Side-chain swaps in a minibinder against N-acetylmuramoyl-L-alanine amidase

The target, N-acetylmuramoyl-L-alanine amidase: MTRFMKTYAAALSAVICGTIAFSTNAAANESYTVEAGDSLWTIAVDEGVSVQDLQNLNGLSNDEIHPGTQLALPETITNEERDLLAQLVHAEAVGEPYAGKVAVATVVLNRVNDNDFPDSIRGVVYDVTPSGHYAFSPVLDDSIYAQADADSYQAVDEALAFEGQGQGSLFFYNPETAENNWNATRTETITIGSHVFSK

The starting binder: MSEDEKLSDEEIELFFGLLVNAIKRENPEKLRDIILVVLELLAKKGQSLESILEYFKEKFGNNENLKEAFEKVIKLFEEVAKEVEKQ

Here is the predicted structure of the unmutated complex.
């Protein structure tokens, strides 16, 4: 029994990697069993995936799910990317309302998907403008290296859950601390706390 | 400033999602914080609370997974809005 279970686990991993593994390591190789009280939104936040990707992967049109249903989980960002995004949110939005933290994370994710910006979270966070300045001041003053709080991580997971929905903001600034008014000339989308968000 | 534009459907859905998650996490301080932000935005945009609650009802009110959260969201919005009006 014990040797069989150890051999089974090791051999199953090796065999799965050789013959069965490609069927268990295909895209969306994790699943989630729906529990009572779940919604697609709460599952998406808990798993760090987007609601839209979860719907598309599982063929769901009306968001209704039932306990016991198995949902295939889409791919998502790495732990390193999640840590970095949460650190940026923490440094940019400490003391801001929770929805403002989510909006900061959303701006970064929108930039990743926009052709005018780098195509990775790391690329967007460490971006340098044509004028030679960091896009985000926490990179300049090293506050980006501080450990993010729990609300910043949760805000990242909420922003990931929302990813791929609608036309979102690409910029934000604090009008009381901004050194120039270029952001003030853009089409404003929403103001949360001390931040003005724009396209 | 574009103060006369309504919250978009996507923004409304995001805020509803934040509320649903805060309800599941049993986080009343976060719930109140999100509601206050929404009420402030509605006031700035000249948009009625009723219009947002009707959107929630139309979009989410018939989803069996969200029914209890929707009812709680409605009640909390009304309670917080009433408290703000006392000011």
């Amino acid at each position: 029994m014990t040797r069989f279970m150890k051999t089974y686990a090791a051999a199953l991993s090796a065999v799965i990697c050789g013959t069965i593994a490609f069927s268990t390591n295909a895209a969306a190789n994790e699943s989630y069993t729906v529990e009572a009280g779940d919604s697609l939104w709460t599952i998406a936040v808990d798993e760090g995936v987007s609601v839209q990707d979860l719907q598309n992967l599982n063929g769901l049109s009306n968001d209704e799910i039932h306990p016991g249903t198995q949902l295939a989980l889409p791919e998502t960002i790495t732990n390193e990317e999640r840590d970095l995004l949460a650190q940026l949110v923490h440094a940019e939005a400490v003391g801001e309302p929770y929805a403002g933290k989510v909006a900061v994370a959303t701006v970064v994710l929108n930039r990743v998907n926009d052709n005018d910006f780098p195509d990775s979270i790391r690329g967007v966070v460490y971006d340098v403008t044509p004028s030679g300045h960091y896009a985000f001041s926490p990179v300049l003053d090293d506050s980006i290296y501080a450990q993010a709080d729990a609300d910043s991580y949760q805000a990242v997971d909420e922003a990931l859950a929302f990813e791929g929905q609608g036309q979102g903001s690409l910029f934000f600034y604090n009008p009381e601390t901004a050194e120039n008014n270029w952001n003030a000339t853009r089409t404003e989308t929403i103001t949360i706390g001390s931040h003005v968000f724009s396209k | 400033m574009s103060e006369d534009e309504k919250l978009s459907d996507e923004e409304i859905e995001l805020f509803f999602g934040l509320l649903v998650n805060a309800i599941k996490r049993e986080n009343p301080e976060k719930l109140r914080d999100i509601i206050l932000v929404v009420l402030e935005l509605l006031a700035k945009k000249g948009q009625s609370l009723e219009s947002i609650l009707e959107y929630f009802k139309e979009k989410f009110g018939n989803n069996e997974n969200l029914k209890e959260a929707f009812e709680k969201v409605i009640k909390l919005f009304e309670e917080v809005a009433k408290e703000v009006e006392k000011q």

All structures here were predicted, and each effect came from comparing computed interfaces rather than from measurement.

1. The first design was L14Y+D33K. Binder L14 lay against target V102 and F162, while binder D33 touched target P97 and hydrogen-bonded to the Y98 backbone. All told, the variant was predicted to bind far more weakly. No reliable pose emerged. Tyrosine may have crowded a greasy site, and a lysine side chain cannot accept a hydrogen bond, so either swap could have been responsible.

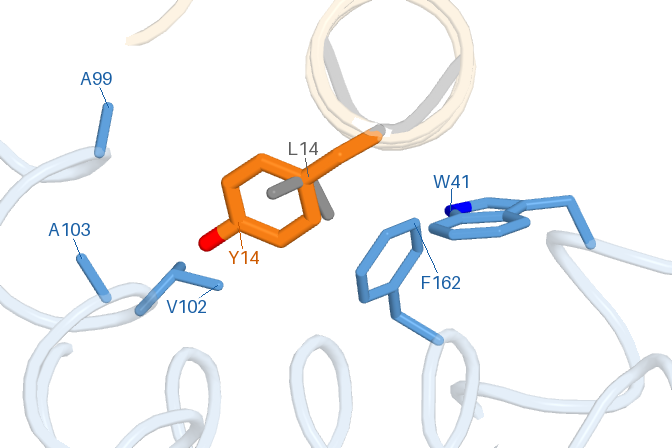
L14Y laid onto the earlier pose, with the old side chain gray, the new one orange, and target residues including V102 and F162 blue. Dashes in these pictures mark polar contacts in a single prediction; the text counts only contacts that most of the models share.

2. V37M+E64N changed a valine resting on target P97 and I192, and a loop glutamate that grazed the target's own E64. Carrying both, the binder was expected to be much weaker than the starting design. It could not be placed with confidence; perhaps methionine was too long for the valine's space.

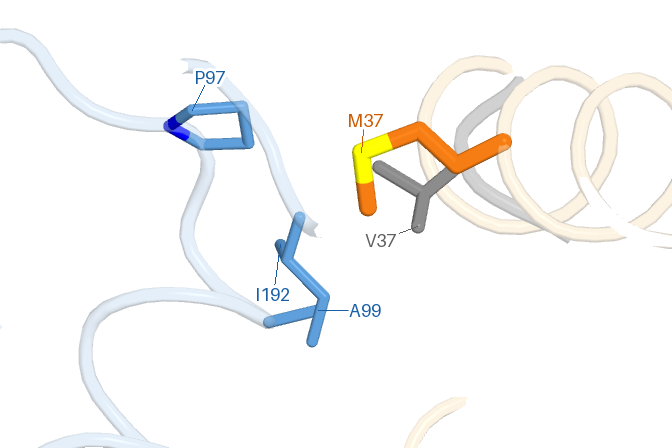
V37M beside target P97, A99 and I192.

3. In E5F+K30R, binder E5 had no regular partner, whereas K30 lay on target Y98, formed a salt bridge with D151 and hydrogen-bonded to Q154. This design roughly matched the start in predicted binding and was not kept. F5 stayed free. R30 lost the Q154 bond but retained Y98 and D151, suggesting that a long, positive side chain was what mattered.

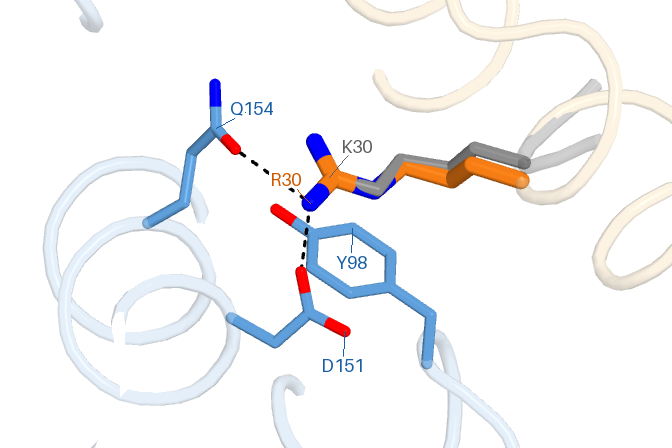
K30R with target Y98, D151 and Q154.

4. E10S+F60Y replaced a first-helix glutamate touching target F162 and G166, and a third-helix phenylalanine with no steady target contact. The pair yielded a tighter predicted binder and became the best design so far. S10 kept only F162, Y60 stayed off the target, and binder N65 lost target S39. Removing a charge beside an aromatic ring may have helped, but the contacts did not settle which swap counted.

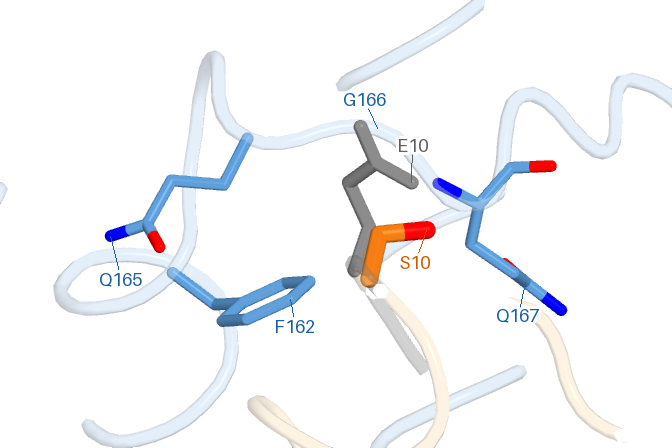
E10S near target F162, Q165, G166 and Q167.

5. Next came E13I+L18N. Binder E13 only brushed target Q165, while L18 nestled against target A99, V102 and E158. In this variant, the modelled hold was far weaker than in the best design so far. There was no dependable pose. Burying a polar amide in place of leucine is probably costly, though E13I may also have contributed.

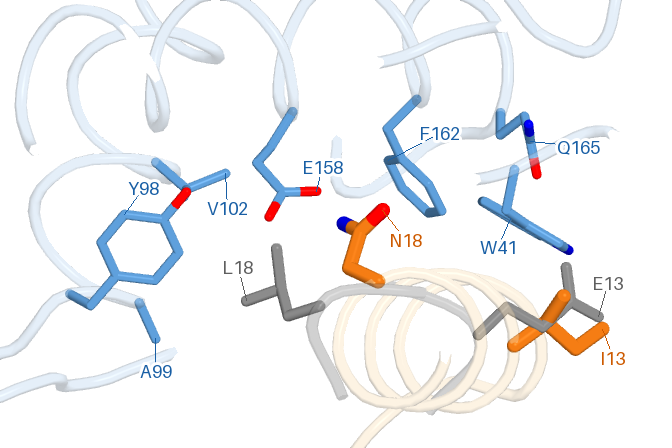
L18N and E13I laid onto the earlier pose, near target A99, V102, E158 and Q165.

6. L14F+L41I altered two leucines, the first on target V102 and F162, the second on target I190. Predicted engagement of the target waned. F14 added target A103 and I41 kept I190, but binder K24 lost its salt bridges to target D38 and D46 amid other shifts along the first helix. The larger ring may have nudged that helix, gaining local packing at the expense of distant charge pairs.

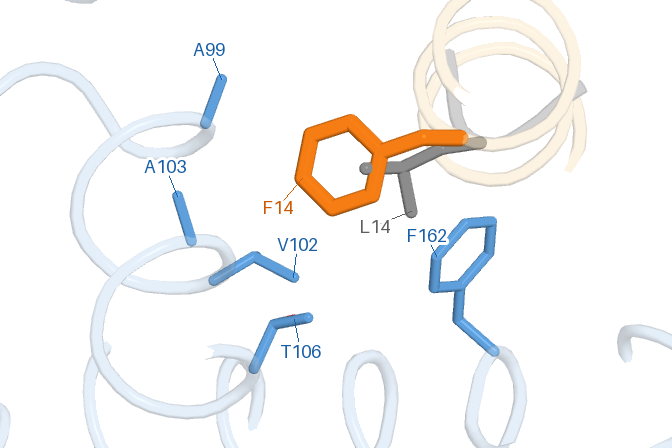
L14F among target A99, V102, A103, T106 and F162.

7. K24Y+N63R replaced the lysine that bridged target D38 and D46 and leaned on T42, along with an asparagine skimming target D63. Overall, the variant was computed to bind far more weakly. No convincing complex formed. Tyrosine cannot supply the positive charge those two aspartates invite, a plausible cause, although the swaps were not separated.

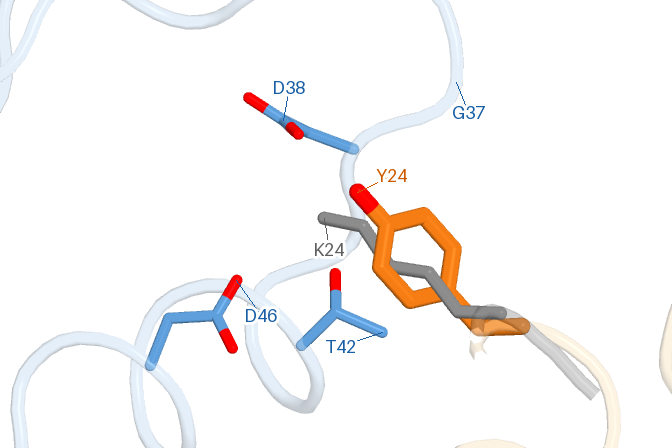
K24Y with target G37, D38, T42 and D46.

8. In E13S+N21Y, binder E13 had been at the fringe of target Q165, and N21 had touched and hydrogen-bonded to target E158. With these swaps, the binder was predicted to be much weaker than the best design so far. Its placement was too uncertain to read contacts from, so this design alone could not show which swap was to blame.

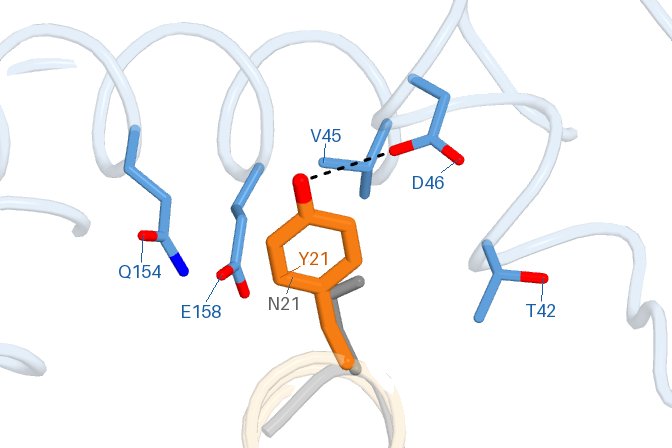
N21Y near target T42, V45, D46, Q154 and E158.

9. E13D+K30E shortened the glutamate near target Q165 and reversed the charge of the residue serving target Y98, D151 and Q154. The design fell far short of the best so far in computed binding. It had no trustworthy pose. An acid facing target D151 would be expected to repel it, though a cost from E13D could not be excluded.

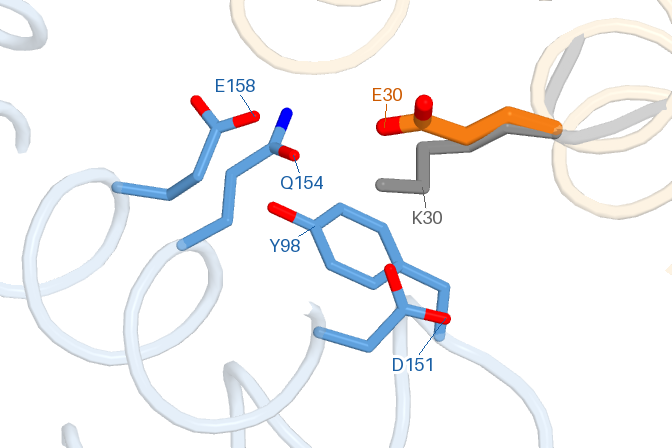
K30E laid onto the earlier pose, with target Y98, D151, Q154 and E158.

10. E11Q+N21Y changed a glutamate just reaching target T189 and I190, and again the asparagine bonded to target E158. Together they gave a predicted binder about equal to the best design so far, which stayed in place. Y21 spread over target T42, V45, D46, Q154 and E158 and hydrogen-bonded to D46. However, binder K24 lost its bridge to target D38, and binder R25 lost target D46 and Q154, so gains and losses may have cancelled. That tyrosine was tolerated here cast suspicion on E13S in design 8.

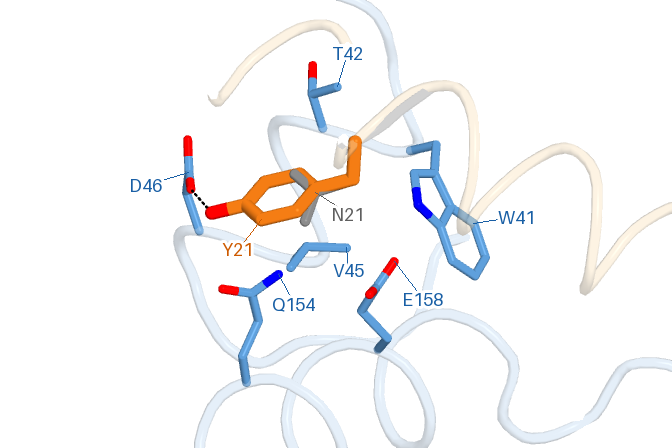
N21Y with target W41, T42, V45, D46, Q154 and E158.

11. E13K+K45E reversed two charges that made only glancing contact, with target Q165 and T189 respectively. The binder's predicted hold was far weaker. K13 hydrogen-bonded to Q165, E45 had no steady partner, and binder N65 gained contacts with target D38 and S39. None of that explained the drop, although position 13 was again involved.

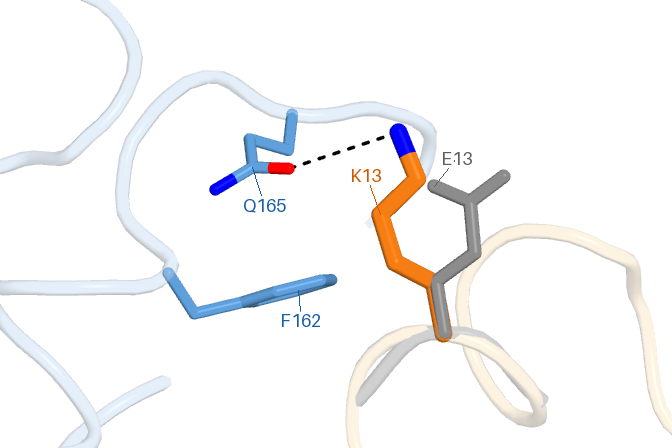
E13K beside target F162 and Q165.

12. V20A+L66F trimmed a valine that brushed target S39 and T42, and enlarged a loop leucine resting on S39. Modelled engagement declined. A20 retained only a light touch on T42, while F66 reached target S39 and D63. An aromatic ring probably gained little from such polar neighbours, and alanine may have left a gap.

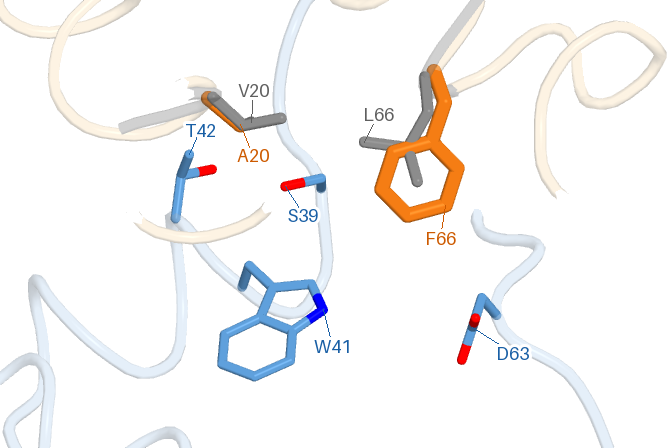
L66F and V20A with target S39, W41, T42 and D63.

13. L7F+K30S exchanged a leucine at the edge of target I190 and the lysine contacting target Y98, D151 and Q154. Taken as a whole, the variant was predicted to bind much more weakly. No pose was credible. Serine has neither the reach nor the charge shared by lysine and arginine, which fitted the earlier results at position 30, though L7F was not tested alone.

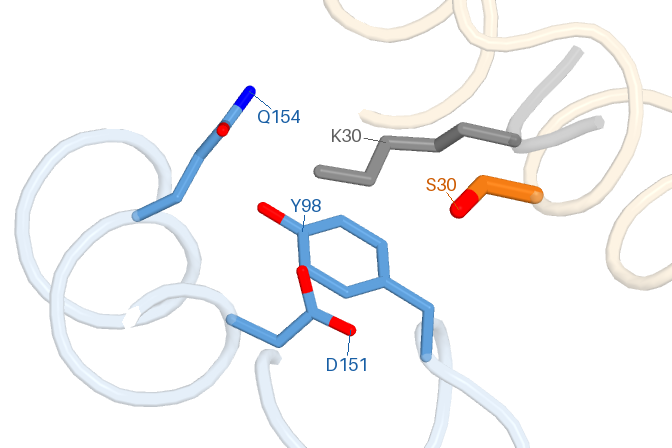
K30S with target Y98, D151 and Q154.

14. S10T+L18M altered the serine on target F162 and the leucine against target A99, V102 and E158. Carrying these, the binder was expected to be about as strong as the best design so far, and neither swap was retained. T10 kept F162, while M18 kept all the leucine's partners and added target Y98. A flexible hydrophobic side chain apparently could stand in for leucine, with no clear benefit from the extra contact.

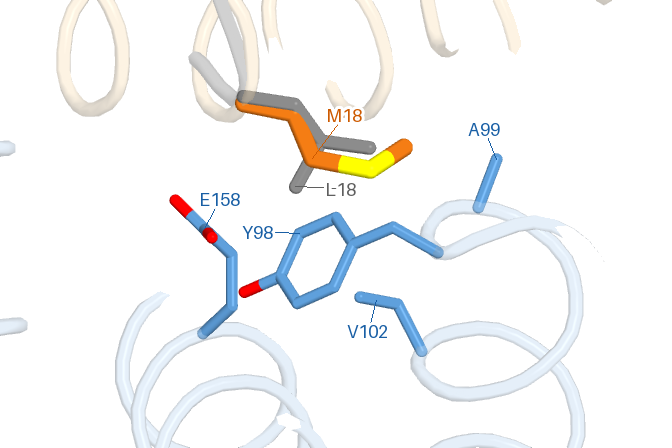
L18M among target Y98, A99, V102 and E158.

15. In G17N+K44R, binder G17 had scarcely met target W41 and E158, and K44 had only grazed target T191. This design outperformed the best so far in predicted binding and replaced it. N17 lay against W41 and hydrogen-bonded to it through the binder backbone, while R44 settled onto T191. Binder S8 also gained target Q167, and binder L66 left target S39. Both swaps turned marginal contacts into packing, so either or both may have supplied the gain.

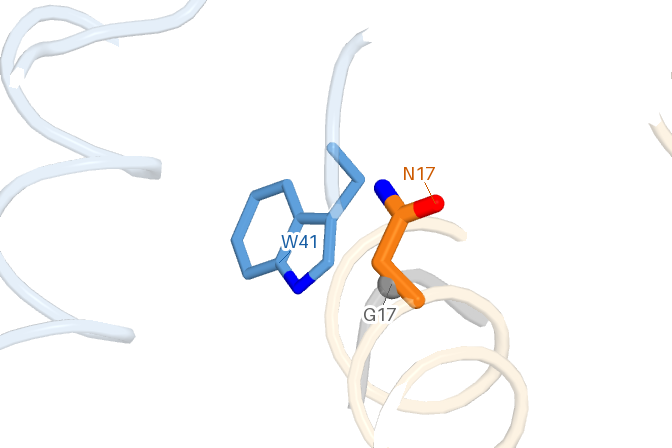
G17N beside target W41.

16. On that new background, E3N+N21Y changed a glutamate with no steady contact and the asparagine bonded to target E158. The result was a predicted binder roughly equivalent to the best design so far, and it was set aside. N3 remained free. Y21 made the same broad contacts as in design 10, and binder R25 again lost target D46 and Q154, suggesting that the two side chains competed for that patch.

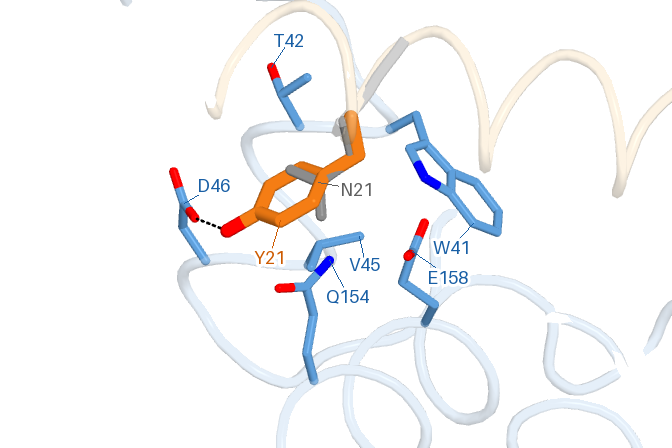
N21Y amid target W41, T42, V45, D46, Q154 and E158.

17. S8N+L18R replaced the serine touching target Q167 and the leucine seated on target A99, V102 and E158. Computed engagement fell sharply. No reliable pose remained. Even with E158 nearby, arginine was probably too large and too charged for a site that accepted leucine and methionine, although S8N may have shared the blame.

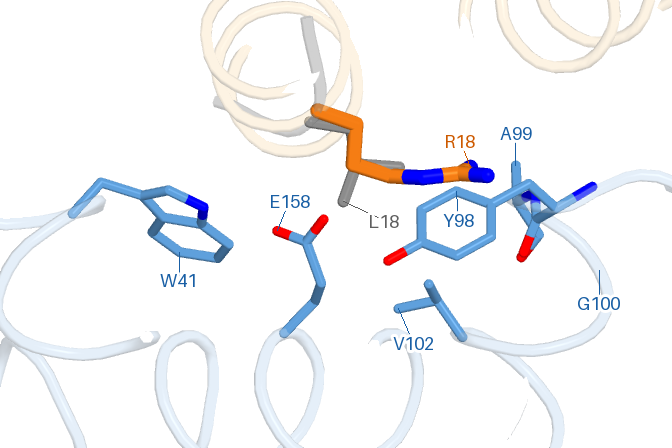
L18R laid onto the earlier pose, near target Y98, A99, V102 and E158.

The best design overall was design 15, carrying E10S+G17N+K44R+F60Y. It had a confidently modelled interface and was predicted to bind better than the start.

Its sequence: MSEDEKLSDSEIELFFNLLVNAIKRENPEKLRDIILVVLELLARKGQSLESILEYFKEKYGNNENLKEAFEKVIKLFEEVAKEVEKQ

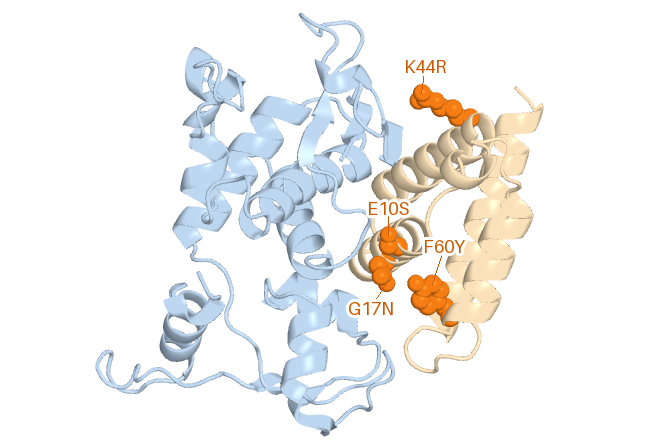
The whole final complex, with the target pale blue, the binder pale orange, and side chains that differ from the start as orange spheres.

For this target, the predictions favor a hydrophobic centre carried by the binder's first two helices. In the final model, binder L14 met target W41 and F162, F15 met A99 and I190, and L18 met A99 and V102, while binder I34, V37 and L41 covered target Y98, P97, I192 and I190. They favor leucine at 14, leucine or methionine at 18, and valine at 37.

Around that centre, they favor positive side chains facing target acids: binder K24 and R25 toward D38 and D46, and lysine or arginine at 30 toward D151. The best design also kept binder D33 bonded to the target Y98 backbone, and had a small polar residue at 10, asparagine at 17 against target W41, and arginine at 44 against target T191.

Because swaps came in pairs, individual verdicts are inferences, but the predictions argue against aromatics at binder position 14, polar or charged residues at 18, and loss of the positive charge at 24 or 30. They also favor leaving binder E13 alone: its contact looked negligible, yet every design that changed it fared far worse.